The target is a GIY-YIG nuclease family protein from a Bacteroidia bacterium.

Target sequence: MGWLYILYSKKADRFYIGSTAYPVEQRLRKHLTNHRGYTSRFKDWVIAYKELYGTYNEARKREMELKRSKDR

Starting antibody Fv, numbered sequentially along each chain: VH: QVQLQESGPGLVAPSQSLSITCTVSGFSLTDYTVNWVRQPPGKGLEWLGMIYPDGDTDYNSALKSRLSISKDNSKSQVFLKMNSLHTDDTARYYCARSRRLVMDYWGQGTTLTVSS VL: DIVLTQSPASLSASVGETVTITCRASGNLLIFLAWYQQKQGKSPQLLVYYISRLADGVPSRFSGSGSGTQYSLKINSLQPEDFGSYYCQHTLSDPVTFGGGTKLEIK

A model of the two together, with the target as the first chain:
């Protein structure tokens, strides 16, 4: 089982895309306590979207597809 | 009452630079993202870039080398600068407020003509 | 980049008819699609966000739907004030991308 999830910060008006094998609420707590990386800049992240996949690798593949659609 | 209003030079020669100001009221620039969108005559909408509440920016990658977006929160103004203008940059330029990337209020737009 | 392809490019219809405008995406948009209306000579206005949620003040004759790569805006019982252009927009990926537009004209 794996989750694709999207977090939103109202303070930043920003989205963050991730995947996890754990409950998304548990993963969110790690984002809120992490002192490194993009999500550590803000403490008001909430779950905006989540989608269950049969495996973590399926969810991760989906995450990578969404991130590859970003223009550089 | 939420309002956005663009002001710019109207007519500019090729190779020169554009500066357009978006003046906002009814909301704080520290709470909302502001986007720039243009529309060439008879054509569709093209997103140019945006400036987040914290001042970070994102740009349309095709135009990024020529664009700069900045703001003055205390004056409630957002600025669009574009260098090396071409005739293809002729368009109506809008600023639009957004949250969660949904643009709920737009200015009236200002027309830029790039012509010799 | 996500490419949004709208169809039809233009549409003629009579007052009272029901019309549907489509937006096809080159990738799955999840829930991050919006629709804007632009009346002739005016600024765009938000109609629908997150596929199917109506913006404040938008009449219930407008509805959005879709999933994956195919999305639609439906206008029931077309009114005179509904003429203009309609744009879909992807709101998650950078760059923000608009569809090419659909011009709705009175027959």
């Amino acid at each position: 089982m794996g989750w694709l999830y999207i977090l939103y910060s109202k303070k930043a008006d920003r989205f963050y895309i991730g995947s996890t094998a754990y409950p998304v609420e548990q993963r969110l707590r790690k984002h809120l306590t992490n002192h490194r990386g993009y999500t550590s800049r803000f403490k008001d992240w909430v779950i905006a979207y989540k989608e269950l996949y049969g495996t973590y690798n399926e969810a991760r593949k989906r995450e990578m597809e969404l991130k590859r659609s970003k223009d550089r | 009452q939420v309002q956005l209003q663009e002001s710019g030079p109207g007519l500019v020669a090729p190779s020169q630079s554009l500066s357009i100001t978006c003046t906002v009221s009814g909301f704080s620039l520290t709470d909302y993202t502001v986007n720039w969108v243009r529309q060439p005559p008879g054509k569709g909408l093209e997103w140019l870039g945006m400036i987040y509440p914290d001042g970070d920016t994102d740009y349309n990658s095709a135009l990024k080398s020529r664009l700069s977006i900045s703001k003055d929160n205390s004056k409630s103004q957002v600025f669009l600068k574009m260098n090396s203008l071409h005739t293809d940059d002729t368009a109506r330029y809008y600023c639009a407020r957004s949250r969660r990337l949904v643009m709920d209020y737009w200015g009236q737009g200002t027309t830029l003509t790039v012509s010799s | 980049d996500i490419v949004l392809t709208q169809s039809p490019a233009s549409l003629s219809a009579s007052v009272g008819e029901t019309v549907t405008i489509t937006c096809r995406a080159s990738g799955n948009l999840l829930i991050f699609l919006a629709w804007y209306q632009q009346k002739q000579g005016k600024s765009p206005q938000l109609l629908v966000y997150y596929i199917s949620r109506l913006a404040d003040g938008v009449p219930s004759r407008f509805s959005g739907s879709g999933s994956g790569t195919q999305y639609s805006l439906k206008i029931n019982s077309l009114q005179p004030e509904d003429f203009g252009s309609y744009y879909c927009q992807h709101t998650l990926s950078d760059p923000v991308t608009f569809g090419g537009g659909t011009k709705l004209e009175i027959k």

Every structure here is modeled, and every outcome is a prediction from a computed interface score rather than a measurement.

Problem: What happens with heavy-chain T33R in CDR-H1, plus S98Y and R100M in CDR-H3?

Solution: The variant is level with the start by the score, so the start remains the parent sequence. The pose shifts, and heavy-chain R33 hydrogen-bonds to the target R72 backbone, whereas threonine reached target D13. Heavy-chain R99 gains a salt bridge while D54 loses one, changes that may offset each other.

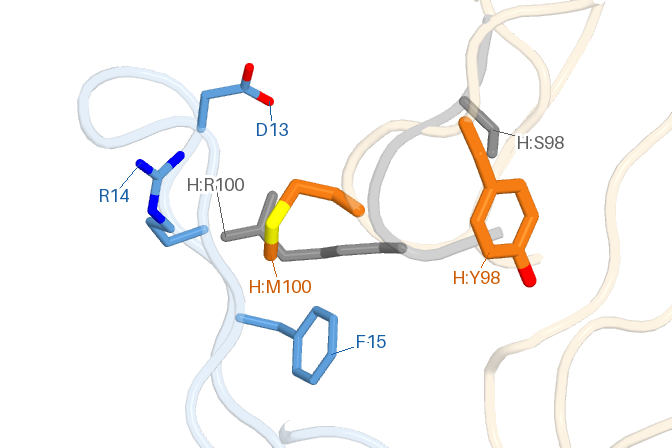
Heavy-chain R100M and S98Y near target D13, R14 and F15, with the old binder overlaid on the new pose (old side chains gray, new orange, target blue). Throughout, dashed lines are the polar contacts of just the one model drawn; the discussion ignores those that don't recur across predictions.

Problem: How do heavy-chain R100S and light-chain F32V (CDR-L1) and L92Q (CDR-L3) fare?

Solution: They are inferior by the score and are dropped. All three original side chains rest against target F15. Smaller or more polar ones plausibly cover it poorly, but no reliable pose emerges to confirm this.

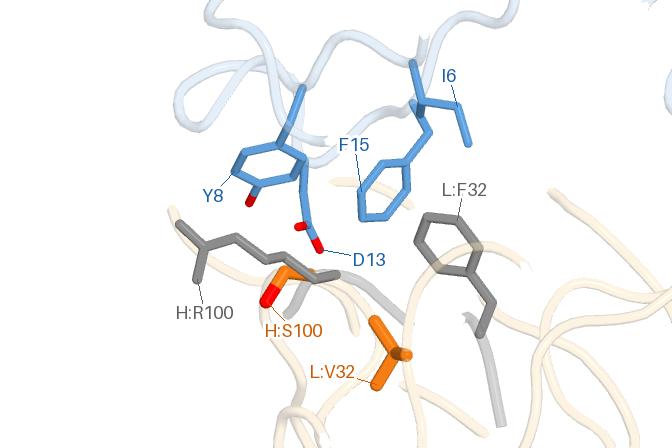
Heavy-chain R100S and light-chain F32V beside target I6, Y8, D13 and F15.

Problem: What about heavy-chain R100G with light-chain R53N (CDR-L2) and S93R (CDR-L3)?

Solution: This step roughly ties, leaving the parent sequence unchanged. Glycine gives up arginine's packing but makes backbone hydrogen bonds to target Y8 and D13. Light-chain R93 bonds to the target R68 backbone, perhaps compensating.

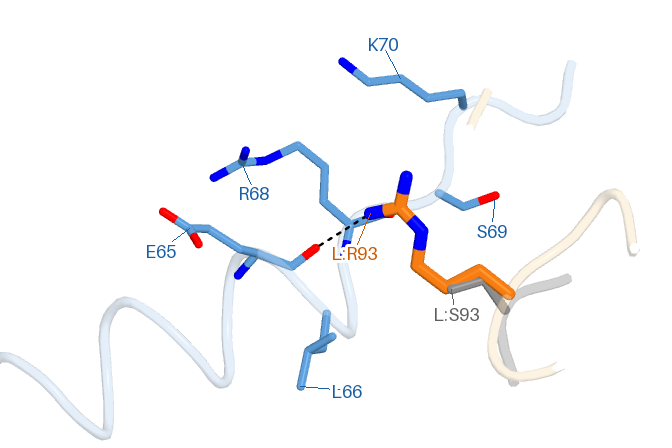
Light-chain S93R near target R68, S69 and K70.

Problem: What do heavy-chain S98T and light-chain D94V (CDR-L3) do?

Solution: The pair is far inferior by the score and is discarded. The original residues only graze the target, and the variant cannot be placed reliably, so the contacts leave the drop unexplained.

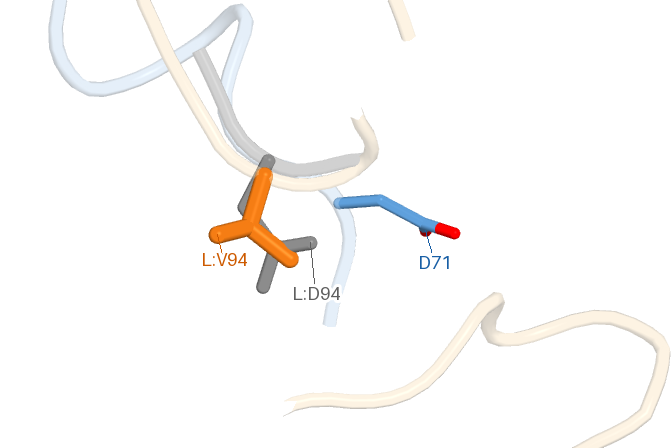
Light-chain D94V near target D71, overlaid on the earlier pose.

Problem: How do heavy-chain Y52L (CDR-H2) and R100I fare with light-chain I31V (CDR-L1)?

Solution: By the score they are far inferior, and none is kept. In the parent sequence, heavy-chain Y52 lies against target R14, and light-chain I31 against target Y49. Shorter side chains may loosen that fit, though the new pose is uncertain.

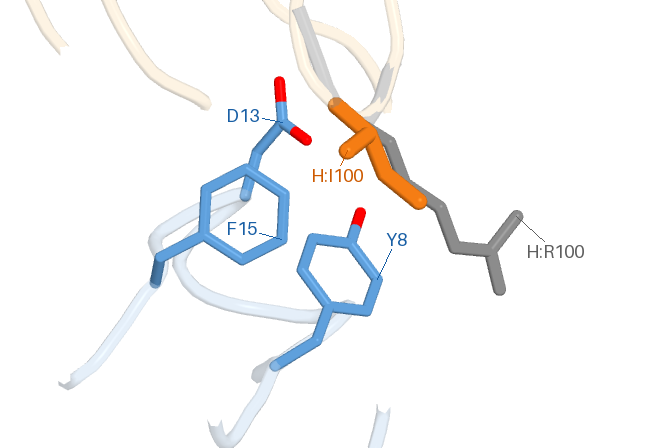
Heavy-chain R100I beside target Y8, D13 and F15.

Problem: What follows from heavy-chain Y52F and S98R with light-chain D94G?

Solution: The result is inferior by the score and is set aside. Heavy-chain F52 still meets target R14, and heavy-chain R98 forms a salt bridge with target D13. However, heavy-chain R100 loses its contacts with target Y8 and D13, which may outweigh the new bridge.

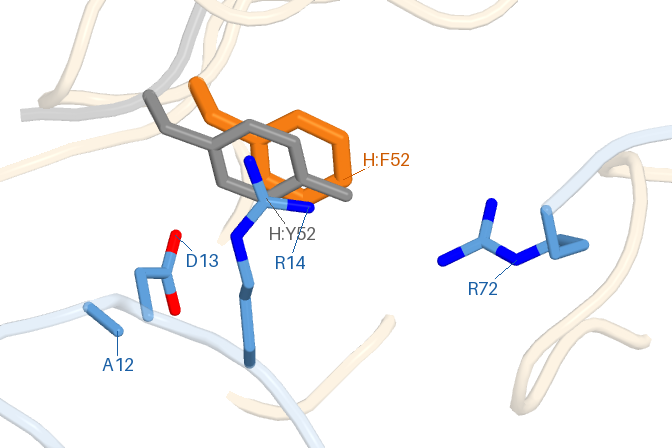
Heavy-chain Y52F near target A12, D13, R14 and R72.

Problem: What about heavy-chain R99Q (CDR-H3) with light-chain D94E?

Solution: This pair is superior by the score and enters the parent sequence. Glutamine removes a positive charge beside target K10, while glutamate, longer than aspartate, reaches target K70 to form a salt bridge. Less repulsion and more attraction could both help, but the step does not separate them.

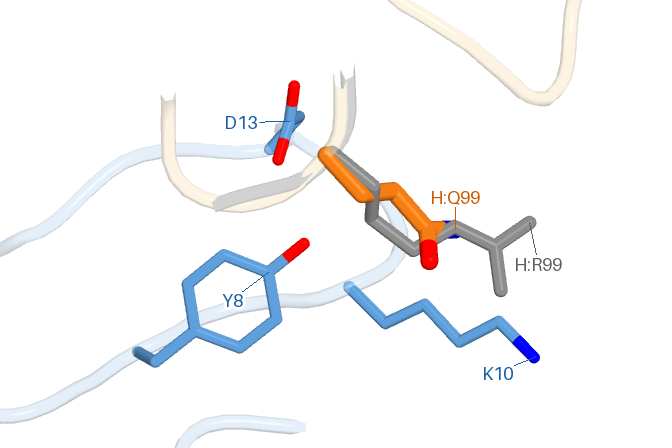
Heavy-chain R99Q beside target Y8, K10 and D13.

Problem: How does heavy-chain R100G fare with light-chain T91S and E94D in CDR-L3?

Solution: It is inferior by the score, so the parent sequence stands. Returning to aspartate breaks the salt bridge with target K70, and glycine again gives up packing against target Y8 and F15. Either loss may contribute.

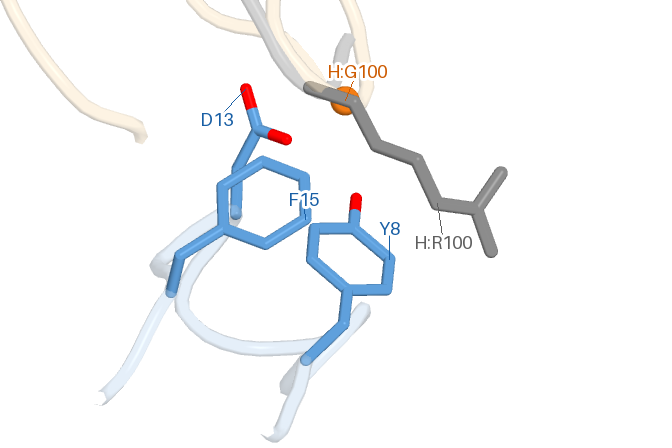
Heavy-chain R100G near target Y8, D13 and F15.

Problem: What comes of heavy-chain D58F (CDR-H2) and L101N (CDR-H3) with light-chain S93V?

Solution: The variant is superior by the score, and all three replacements carry forward. Valine nestles against target S69 as well as K70, and light-chain L92 regains target F15. The new heavy-chain residues only brush the target, so closer CDR-L3 packing is one possible explanation.

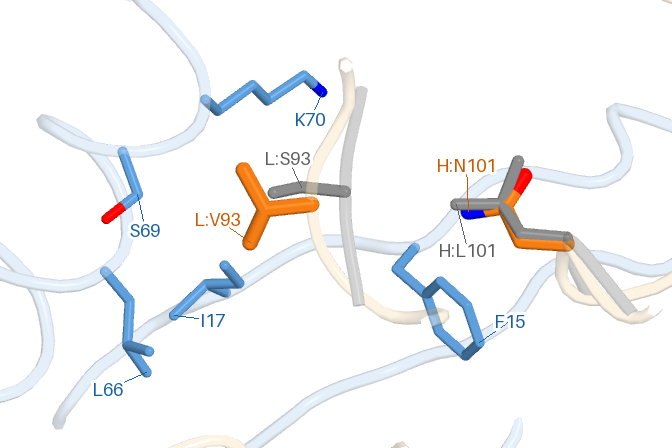
Light-chain S93V and heavy-chain L101N near target F15, S69 and K70.

Problem: What do heavy-chain P53L (CDR-H2) and S98D do alongside light-chain F32L?

Solution: They prove far inferior by the score and are dropped. No dependable pose emerges. Losing proline may reshape the loop beside target D13, aspartate may repel that same residue, and leucine removes a ring that covered target I6, F15 and Y49.

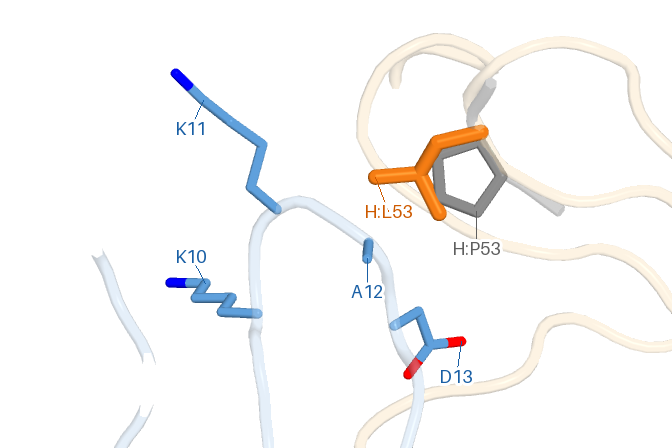
Heavy-chain P53L near target K10 through D13, overlaid on the earlier pose.

Problem: What about heavy-chain S98D and R100Q with light-chain T91K?

Solution: This step is far inferior by the score and is not kept. Glutamine preserves arginine's contacts, but aspartate puts a negative charge near target D13, suggesting repulsion. Lysine finds no lasting partner, and neighboring light-chain L92 loses target F15.

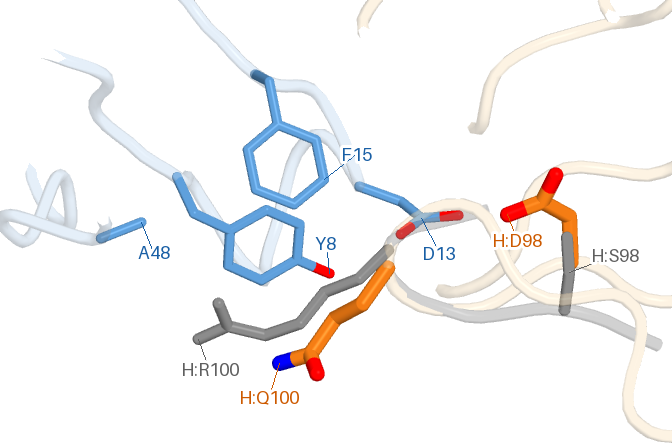
Heavy-chain R100Q and S98D near target Y8, D13 and F15.

Problem: How do light-chain L30V and I31F (CDR-L1) and V96W (CDR-L3) fare?

Solution: Together they are superior by the score and join the parent sequence. Valine exchanges target L4 for I6 while keeping Y49 and L66, and phenylalanine sets an aromatic ring against target Y49. Tryptophan makes no stable target contact. Heavy-chain F58, K64 and N101 also gain contacts, so the benefit may be spread across both chains.

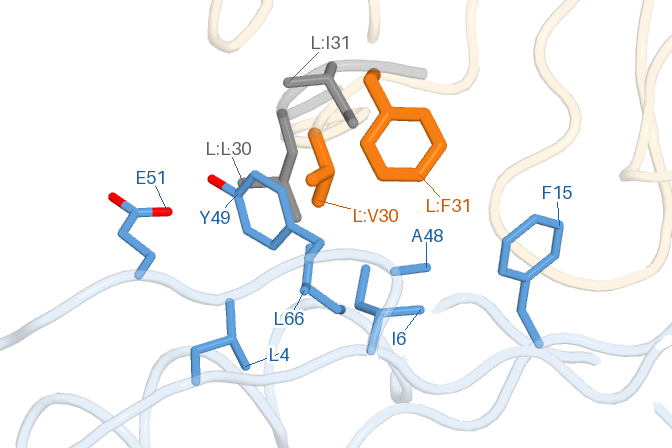
Light-chain L30V and I31F beside target L4, I6, Y49 and L66.

Problem: What happens with heavy-chain D56V (CDR-H2) and light-chain F31W?

Solution: The pair is inferior by the score and is discarded. Tryptophan additionally reaches target I6 and A48, but valine can only lean on target R14, where aspartate formed a salt bridge. That loss, along with lost heavy-chain contacts to target K70 through R72, may outweigh the added packing.

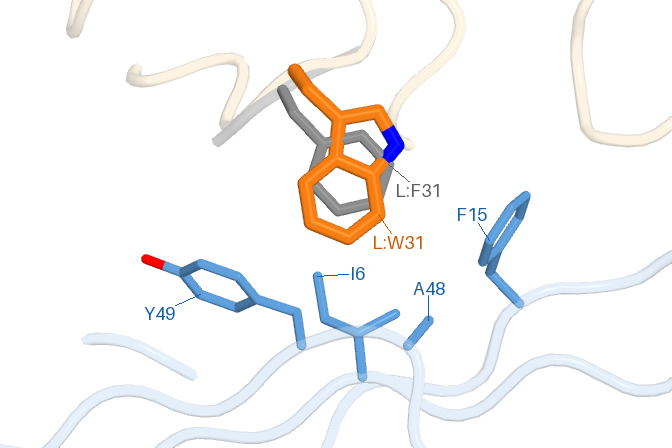
Light-chain F31W near target I6, F15, A48 and Y49.

Problem: What follows from heavy-chain F58W with light-chain Y50M (CDR-L2) and L92V?

Solution: The variant is comparable by the score, and the parent sequence stays. Tryptophan spreads over target D71 as well as K70 and R72, while valine largely withdraws from target L66. These effects may cancel.

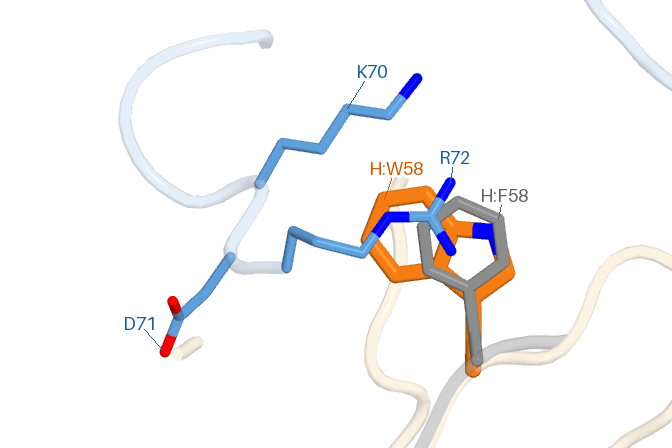
Heavy-chain F58W beside target K70, D71 and R72.

Problem: What about heavy-chain D54L (CDR-H2) with light-chain F32L and P95Y (CDR-L3)?

Solution: By the score this is far inferior, and it is dropped. Heavy-chain L54 trades salt bridges with target R14 and R41 for nonpolar contact with target A12 and F42, probably a poor exchange. Light-chain L32 no longer reaches target I6, and tyrosine meets target S69 where proline met D71.

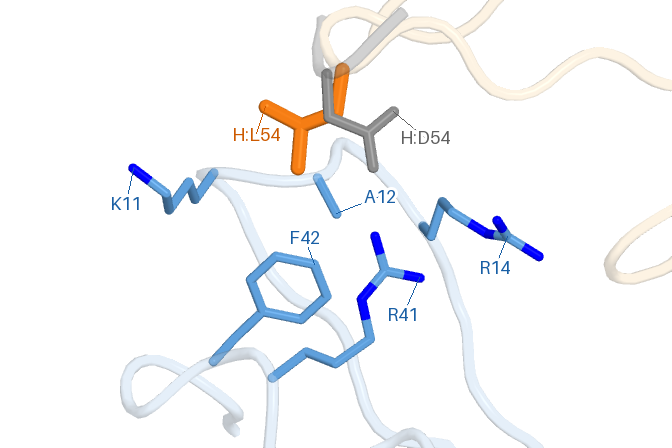
Heavy-chain D54L near target A12, R14, R41 and F42.

Problem: How do heavy-chain P53F, D54E and F58Q, all in CDR-H2, fare?

Solution: They are far inferior by the score and are left behind. Phenylalanine adds contact with target K11, but glutamate pairs only with target R14, losing R41. Glutamine lets go of target K70 and R72. Both the acid's reach and the lost ring may matter.

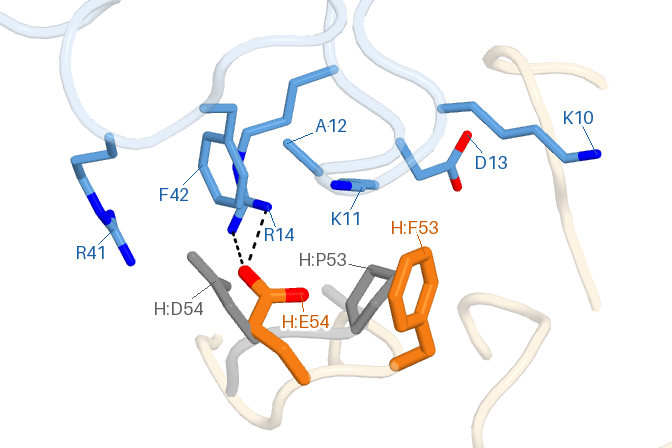
Heavy-chain P53F and D54E near target K11 through R14, and R41.

Problem: What comes of heavy-chain P53I, F58W and N101D?

Solution: The combination is far inferior by the score and is not adopted. Aspartate still touches target F15, but isoleucine loses target A12. Tryptophan, tolerated earlier, now has no stable contact, and framework hydrogen bonds to target D71 and R72 disappear. Its fit seems to depend on the accompanying replacements.

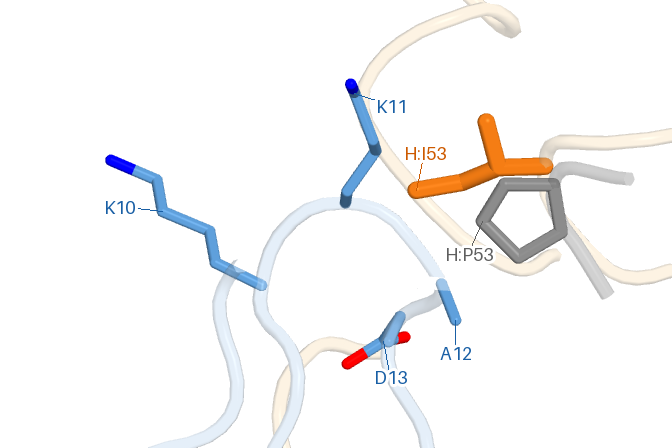
Heavy-chain P53I beside target K10 through D13.

The best design carries heavy-chain D58F, R99Q and L101N with light-chain L30V, I31F, S93V, D94E and V96W. It is far superior to the start by the score, with a confidently predicted interface.

Final sequence: VH: QVQLQESGPGLVAPSQSLSITCTVSGFSLTDYTVNWVRQPPGKGLEWLGMIYPDGDTFYNSALKSRLSISKDNSKSQVFLKMNSLHTDDTARYYCARSQRNVMDYWGQGTTLTVSS VL: DIVLTQSPASLSASVGETVTITCRASGNLVFFLAWYQQKQGKSPQLLVYYISRLADGVPSRFSGSGSGTQYSLKINSLQPEDFGSYYCQHTLVEPWTFGGGTKLEIK

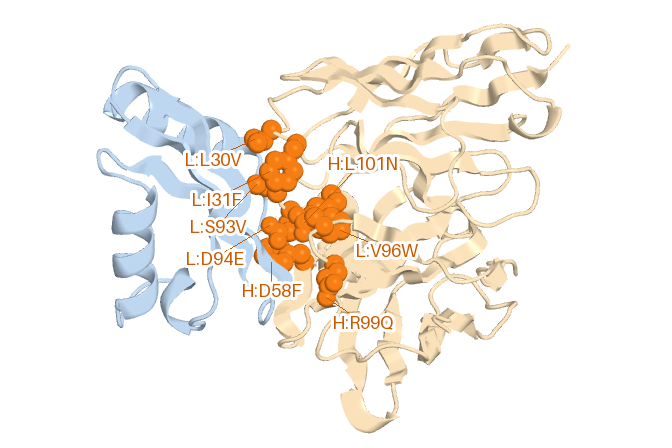
The final complex, with the target pale blue, the binder pale orange and side chains differing from the start as orange spheres.

The predictions favor acids facing the target's basic residues: heavy-chain D54 and D56 at target R14, with D54 also reaching target R41, and light-chain E94 at target K70. They favor nonpolar cover of target I6, F15, Y49 and L66 by light-chain V30, F31, F32 and L92. Heavy-chain T33, Y52, P53 and R100 supply hydrogen bonds and packing around target D13 through F15, while an aromatic at heavy-chain 58 and compact light-chain V93 and P95 meet the target's tail, S69 through R72.

The predictions disfavor like charges near target K10 or D13, broken salt bridges, a smaller residue in place of light-chain F32, and loss of heavy-chain P53. Because every replacement comes in a group, each of these preferences remains an inference.